The binder covered a largely helical surface of an RNA polymerase sigma-70 region 3 domain-containing protein from Myxococcota. That surface offered two hydrophobic patches, charged residues around their rims, and loops with exposed backbone.

The target sequence: MSGLRPELAALVEDLVRGTAKGDSITLDAVGEAIGTRAIAPPEIDAMLSAIEARGRRVVSAEGGRGELHLKSVVAAARELRTELGRPPRPDEIAARAGLTTAEVQHALALARIMQR

The starting design, a three-helix minibinder of 70 residues: SDKIISRAADIYELIIEFGKFMDLSENEVLNLLYLFFYSIMREIKDKKERKELKKLLEEYAKKIEEIYNQ

Folding the sequences together gives this model.
Amino acid sequence: MSGLRPELAALVEDLVRGTAKGDSITLDAVGEAIGTRAIAPPEIDAMLSAIEARGRRVVSAEGGRGELHLKSVVAAARELRTELGRPPRPDEIAARAGLTTAEVQHALALARIMQR
Amino acid sequence: SDKIISRAADIYELIIEFGKFMDLSENEVLNLLYLFFYSIMREIKDKKERKELKKLLEEYAKKIEEIYNQ
Repeated sequence: MSGLRPELAALVEDLVRGTAKGDSITLDAVGEAIGTRAIAPPEIDAMLSAIEARGRRVVSAEGGRGELHLKSVVAAARELRTELGRPPRPDEIAARAGLTTAEVQHALALARIMQR
Repeated sequence: SDKIISRAADIYELIIEFGKFMDLSENEVLNLLYLFFYSIMREIKDKKERKELKKLLEEYAKKIEEIYNQ
């Protein structure tokens, strides 16, 4: 069994601590925890396995909400970038795309990135 | 299958564009790619299709690294 480096093991512990056995943990919550860290697919696999070993279910954002909205979010970001001359904020993207800010953040799992 | 490959390619291109418009770092773009590809892989029951997607993920990750490291 490949181990997780301490940093990633701590993220798994944080995710697990915030939930109970039998609860679901979404991939976008895992992505939020990873944030801007450099990570590789084997490390992602190990994190997901560790979460599942702790009795949580890892579920995709398969309700398709992220992917379903991705085209609209990117189109809104393109338009706003041209208009503003700077990267748009999540609330600006949401207003342009006709989505809530939460939907934009959830759809792209960008909460940590867009907090900047 | 061609449908999954096309879907993955569409997502990859959207992620590249988003990174451009939002001034995302290489790691931010890679982490988005991983998130979407892992979400798709969890939809797929067929082991061969999952392996194909994982290989494609590795190829796209390499392309992103080339874009950001020139």

All the structures and binding effects we will follow were computed, and none was measured. Each design was made by editing the best binder so far, which I will call the parent sequence.

## Design 1: positions 18, 42 and 57

We began with histidine in place of Phe18, lysine in place of Arg42 and phenylalanine in place of Leu57. Phe18 had rested on the target's Val73, Val74, Ala77 and Leu108, Arg42 had paired with its Glu52, and Leu57 had grazed its Pro41. These edits were expected to weaken binding greatly. No reliable bound structure emerged to explain why, and the parent stayed.

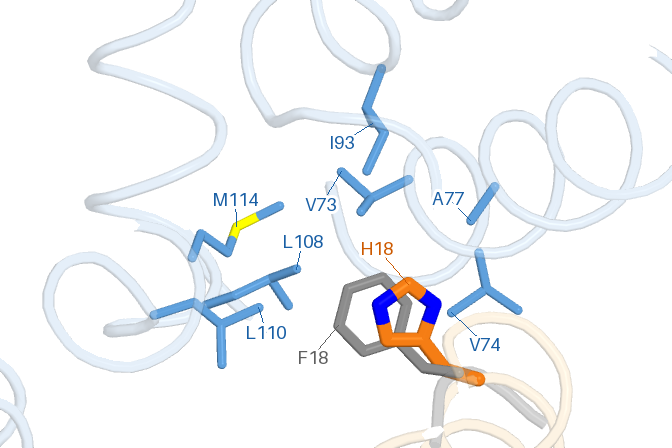
Histidine in place of Phe18, overlaid on the parent's pose, with the old side chain gray, the new one orange, and target residues including Val74 and Leu108 blue. Only one of the repeated predictions is pictured each time, with dashes for its possible hydrogen bonds; the text goes by what most predictions agree on, which may be fewer bonds.

## Design 2: positions 7, 28 and 38

Next came glutamine in place of Arg7, lysine in place of Glu28 and tryptophan in place of Tyr38. Arg7 had formed a salt bridge with target Glu67, Glu28 had touched target Thr36, and Tyr38 had hydrogen-bonded to the target's Asp45 and Pro41 backbone. Predicted binding with these edits worsened sharply. The binder could not be placed with confidence, so the cause remained open.

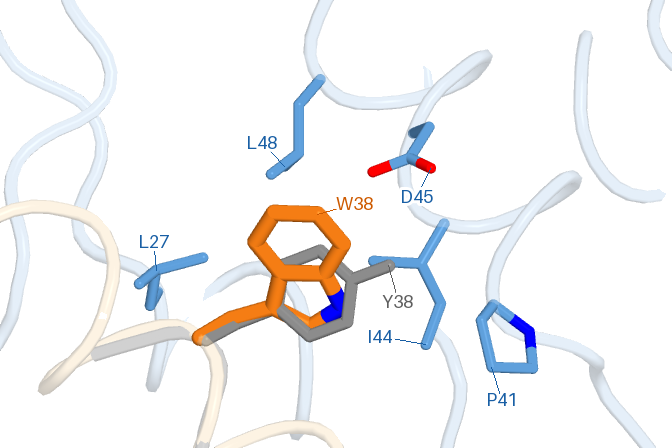
Tryptophan in place of Tyr38, overlaid on the parent's pose near target Pro41 and Asp45.

## Design 3: position 23

This design put methionine in place of Asp23, a loop residue that had paired with target Arg81 and touched target Pro87. Swapped into the parent sequence, the edit impaired modelled binding. Methionine still reached the proline but had no charge to offer the arginine, so the lost salt bridge was the likely cost.

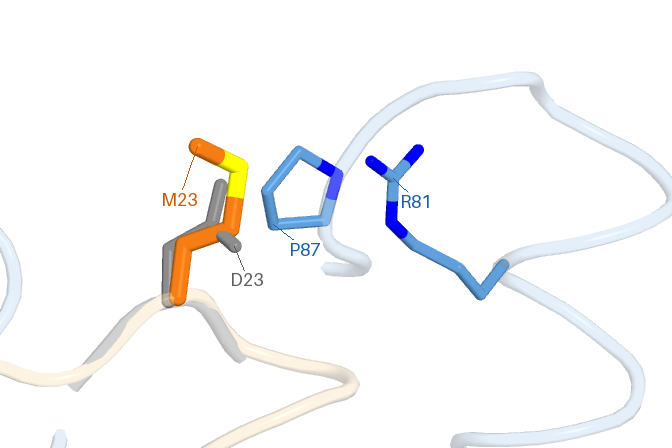
Methionine in place of Asp23, beside target Arg81 and Pro87.

## Design 4: position 21

In the first helix, Phe21 had lain against the target's Val74, Ala77 and Arg78. Isoleucine in place of Phe21 was expected to improve binding, and this design became the parent sequence. Ile21 kept a backbone hydrogen bond to target Arg81 and now nestled against that residue too, while binder Glu17 took over the contact with target Val74. The smaller, branched side chain perhaps fitted this rim better.

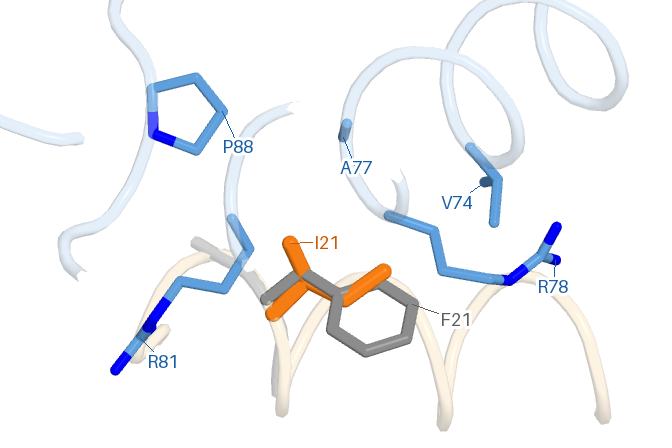
Isoleucine in place of Phe21, near target Ala77, Arg78 and Arg81.

## Design 5: positions 11, 34 and 36

Here we had proline in place of Ile11, arginine in place of Tyr34 and tyrosine in place of Phe36. Ile11 and Phe36 had both met target Glu67, while Tyr34 had covered the target's Ile39, Pro41 and Ile44. Computed binding with this trio fell steeply. All three positions largely lost contact. Proline may have disrupted the first helix, and arginine may have suited the hydrophobic patch poorly, but neither was tested alone.

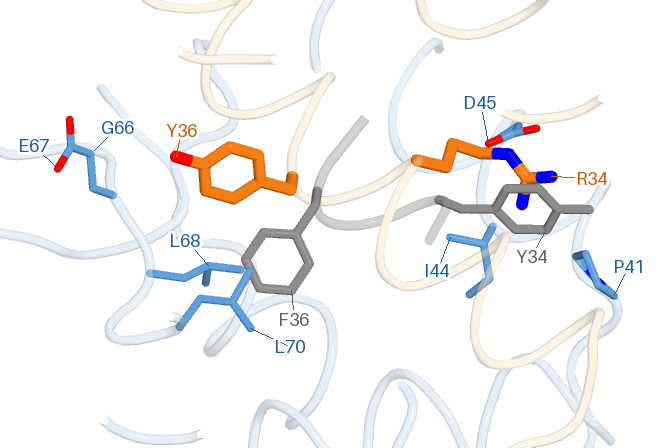
Tyrosine in place of Phe36 and arginine in place of Tyr34, with target Pro41, Ile44 and Glu67.

## Design 6: positions 35, 42 and 54

This design combined phenylalanine in place of Leu35, tyrosine in place of Arg42 and arginine in place of Lys54. Leu35 had touched the target's Leu27 and Ala109, and Arg42 and Lys54 had paired with its Glu52 and Asp45, respectively. Swapped into the parent sequence, the edits left predicted binding about the same and were not kept. Phe35 moved toward target Asp28, Tyr42 traded a salt bridge for contact with target Leu48, and Arg54 preserved its pairing. Gains and losses may have cancelled.

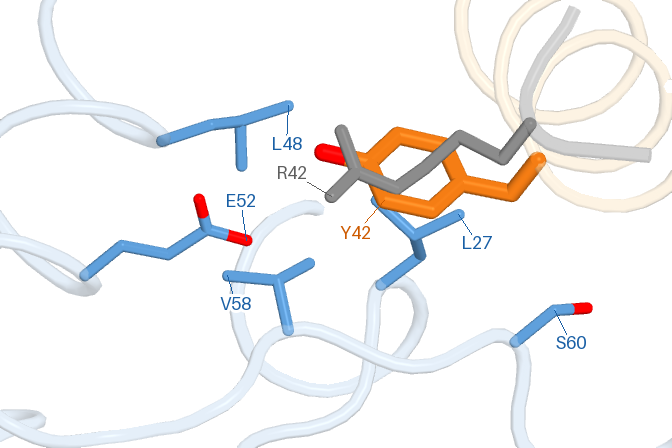
Tyrosine in place of Arg42, near target Leu48, Glu52 and Val58.

## Design 7: position 42

Tyrosine in place of Arg42 then appeared alone. The arginine had leaned on the target's Leu27 and Val58 while pairing with its Glu52. The edit was expected to leave binding essentially as it was, so the parent stayed. The ring kept both hydrophobic contacts and added target Leu48, which apparently made up for the salt bridge.

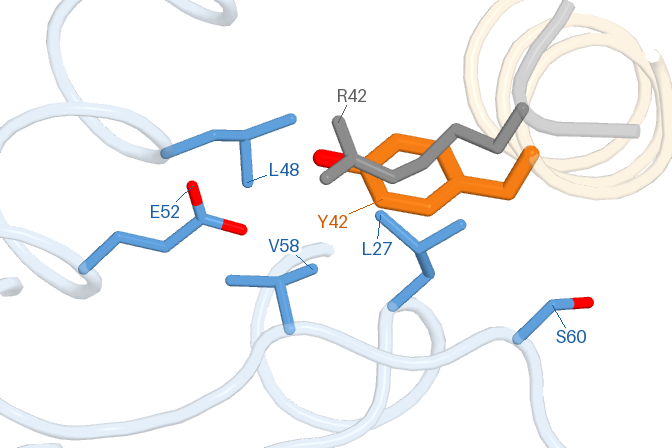
Tyrosine in place of Arg42, among target Leu27, Leu48 and Val58.

## Design 8: positions 20, 24 and 39

Next were alanine in place of Lys20, isoleucine in place of Leu24 and valine in place of Ser39. The first two had only brushed the target, while Ser39 had made a backbone hydrogen bond to target Ser60. Modelled binding with these edits worsened greatly. Val39 lay against the target's Leu27, Val59 and Ser60 without that bond, and the whole binder shifted, costing its Asn31 a hydrogen bond to target Gly35. That displacement probably mattered, though it could not be traced to one edit.

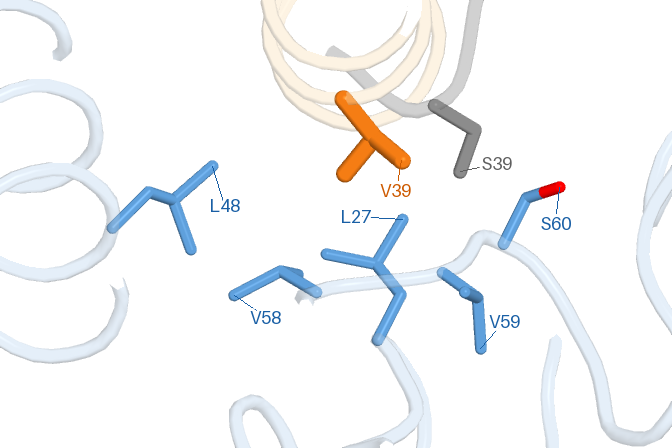
Valine in place of Ser39, near target Leu27, Val59 and Ser60.

## Design 9: position 38

Phenylalanine in place of Tyr38 removed just a hydroxyl from the second helix. The tyrosine had hydrogen-bonded to the target's Asp45 and Pro41 backbone. Introduced into the parent sequence, the edit impaired predicted binding. The ring still sat on the target's Ile44, Asp45 and Leu48, but the hydrogen bonds were gone, suggesting that this site rewarded polar recognition as well as packing.

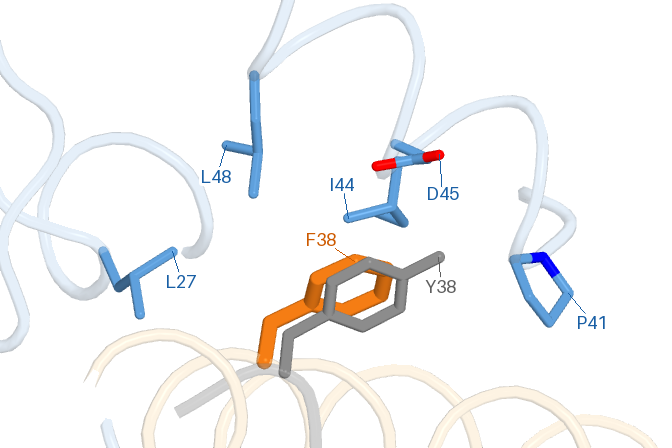
Phenylalanine in place of Tyr38, with target Pro41, Ile44 and Asp45.

## Design 10: position 36

Tyrosine in place of Phe36 added a hydroxyl to a ring that had rested on the target's Gly66, Glu67 and Leu70. It was expected to leave binding much the same and was not carried forward. Tyr36 gained hydrogen bonds to the target backbone at Gly66 and Ala107. Burying a hydroxyl means stripping away its water, which may have offset the gain.

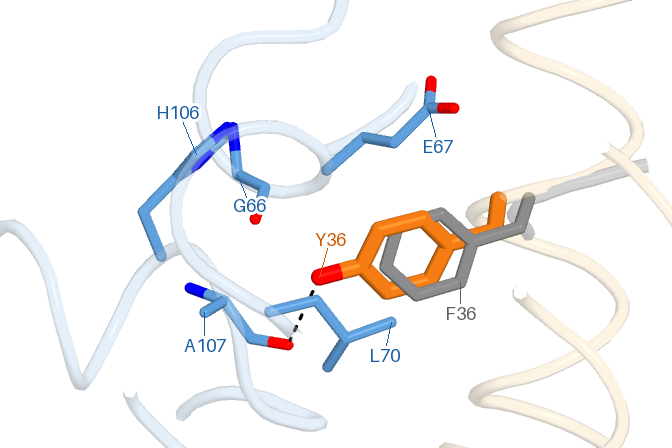
Tyrosine in place of Phe36, near target Gly66, Leu70 and Ala107.

## Design 11: positions 39, 42 and 54

Now came lysine in place of Ser39, tyrosine in place of Arg42 and tyrosine in place of Lys54. The old residues had made polar contacts with the target's Ser60, Glu52 and Asp45, respectively. Predicted binding with these edits improved, and all three entered the parent sequence. Lys39 formed a salt bridge with target Asp28, Tyr42 covered the target's Leu27, Leu48 and Val58, and Tyr54 met its Pro41 while hydrogen-bonding to its Asp45. Since Tyr42 alone had been neutral, the gain probably involved one or both of the others.

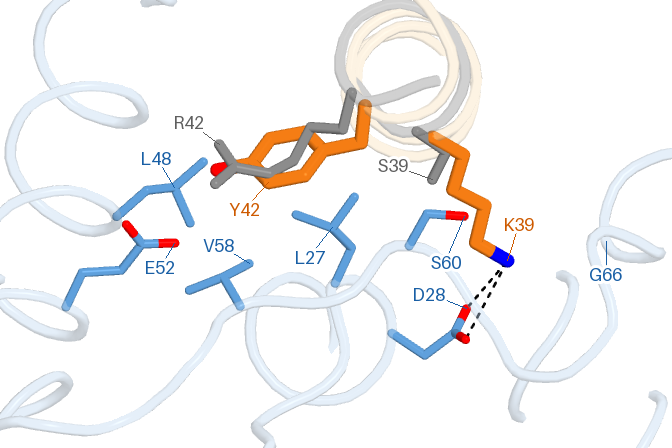
Tyrosine in place of Arg42 and lysine in place of Ser39, with target Leu27, Asp28 and Leu48.

## Design 12: positions 17, 21 and 42

This design had arginine in place of Glu17, lysine in place of Ile21 and arginine in place of Tyr42. Glu17 had paired with target Arg78, Ile21 had touched the target's Arg78 and Arg81, and Tyr42 had covered the patch around its Leu48. Swapped into the parent sequence, the edits severely impaired computed binding. There was no trustworthy complex to inspect, but repulsion between the target's arginines and the new charges at binder positions 17 and 21 was a plausible cause.

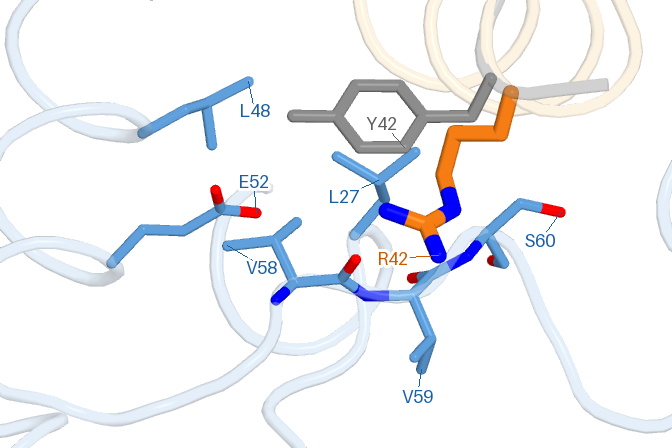
Arginine in place of Tyr42, overlaid on the parent's pose near target Leu48 and Glu52.

## Design 13: positions 23, 27 and 38

Then we had leucine in place of Asp23, aspartate in place of Asn27 and leucine in place of Tyr38. Asp23 had paired with target Arg81, Asn27 had hydrogen-bonded to target Thr36, and Tyr38 to the target's Pro41 and Asp45. The edits were expected to weaken binding substantially. Both leucines made contact, but all those polar links vanished. This fitted the earlier single edits at positions 23 and 38, leaving Asn27's share unknown.

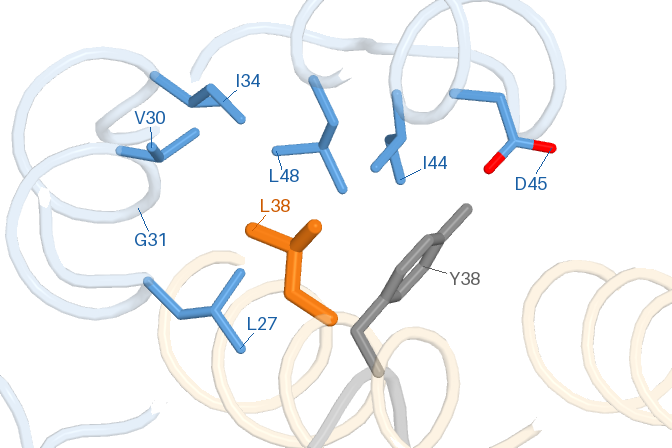
Leucine in place of Tyr38, among target Leu27, Ile44 and Leu48.

## Design 14: positions 23, 36 and 39

Here the edits were glutamine in place of Asp23, tryptophan in place of Phe36 and arginine in place of Lys39. Asp23 and Lys39 had paired with the target's Arg81 and Asp28, and Phe36 had touched its Glu67, Leu70 and Ala107. Modelled binding with these edits roughly held, and the parent stayed. Gln23 lost its salt bridge, whereas Arg39 kept its own and hydrogen-bonded to target His106, and Trp36 bonded to the backbone of target Ala107. Those additions may have compensated.

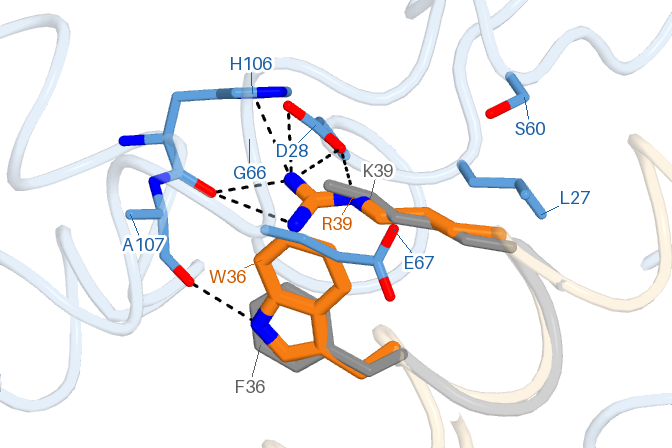
Arginine in place of Lys39 and tryptophan in place of Phe36, with target Asp28, His106 and Ala107.

## Design 15: positions 24, 36 and 40

Next came tryptophan in place of Leu24, tyrosine in place of Phe36 and methionine in place of Ile40. Leu24 had touched target Ile113 from the loop, Phe36 had sat against target Leu70, and Ile40 had lacked a stable partner. Placed in the parent sequence, the edits boosted predicted binding and were all kept. Trp24 settled on target Leu110, Tyr36 again bonded to the target backbone at Gly66 and Ala107, and Met40 made no lasting target contact. Tyr36's earlier neutrality made Trp24 a plausible contributor, but nothing isolated it.

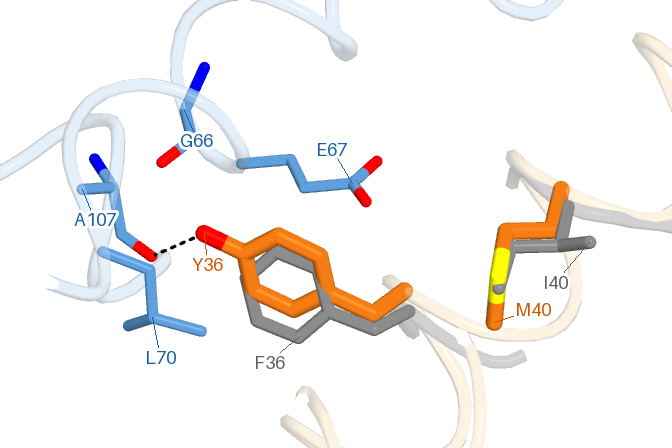
Tyrosine in place of Phe36 and methionine in place of Ile40, with target Gly66, Leu70 and Ala107.

## Design 16: position 18

Histidine in place of Phe18 returned on its own. The phenylalanine had contacted the target's Val74, Ala77, Ile93 and Leu108. The edit was expected to leave binding about as it was, and it was not adopted. His18 retained the valine and leucine contacts, which apparently sufficed. Histidine alone therefore might not have explained the first design, although the parent had since changed.

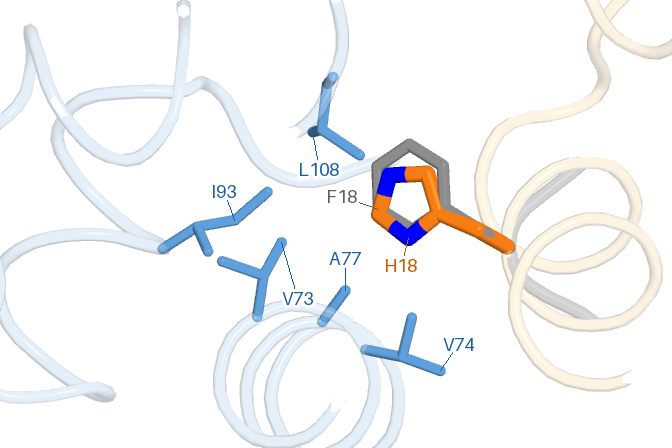
Histidine in place of Phe18, near target Val74, Ala77 and Leu108.

## Design 17: positions 14, 32 and 35

This design carried tyrosine in place of Leu14, glutamine in place of Leu32 and phenylalanine in place of Leu35. Leu14 had touched the target's Leu70, Lys71 and Val74, Leu32 its Leu108, and Leu35 its Leu27. Predicted binding with these edits worsened. Tyr14 and Gln32 kept the same partners, Phe35 switched to target Leu110, and binder Tyr34 lost its hydrogen bond to target Ile39. Added polarity or bulk may have fitted these hydrophobic sites less well.

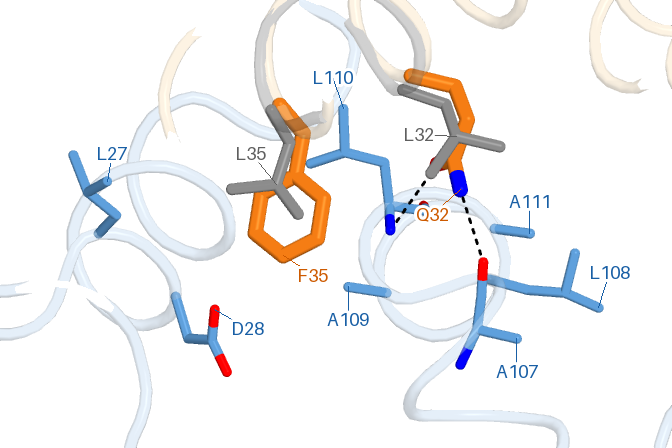
Phenylalanine in place of Leu35 and glutamine in place of Leu32, with target Leu27, Leu108 and Leu110.

## What the predictions favored

Design 15 was the best overall, with a confidently modelled interface and far better predicted binding than the start. It carried Ile21, Trp24, Tyr36, Lys39, Met40, Tyr42 and Tyr54.

Its sequence: SDKIISRAADIYELIIEFGKIMDWSENEVLNLLYLYFYKMMYEIKDKKERKELYKLLEEYAKKIEEIYNQ

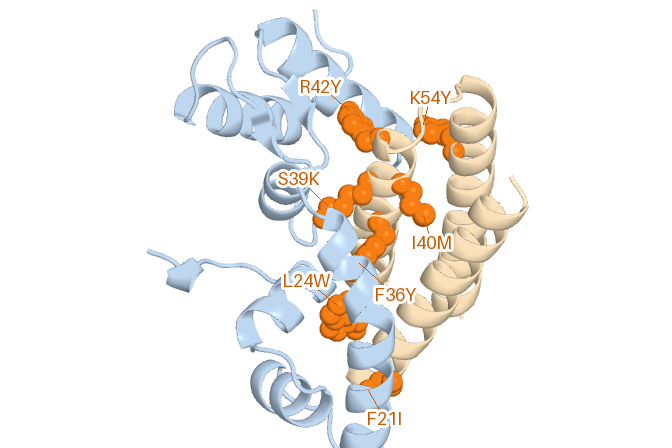
The final complex, with the target pale blue, the binder pale orange, and side chains that differ from the start as orange spheres.

Along the binder's first helix, the predictions favored hydrophobic side chains at 14, 18 and 21, facing the patch around target Val74 and Ala77. Isoleucine outdid phenylalanine at 21, and histidine was tolerated at 18. In the loop, they favored an acid at 23 opposite target Arg81, and possibly a large aromatic at 24.

On the second helix, the clearest preference was tyrosine at 38, supplying both a ring and hydrogen bonds. Position 36 accepted several aromatics, and 42 took arginine or tyrosine. A positive charge at 39 facing target Asp28 and a tyrosine at 54 facing target Asp45 were favored in combination.

The predictions argued against simply removing the charge at 23 or the hydroxyl at 38. More tentatively, because these edits came in groups, they disfavored proline in the first helix, positive charges at 17, 21 and 34, and more polar replacements for the leucines at 14 and 32.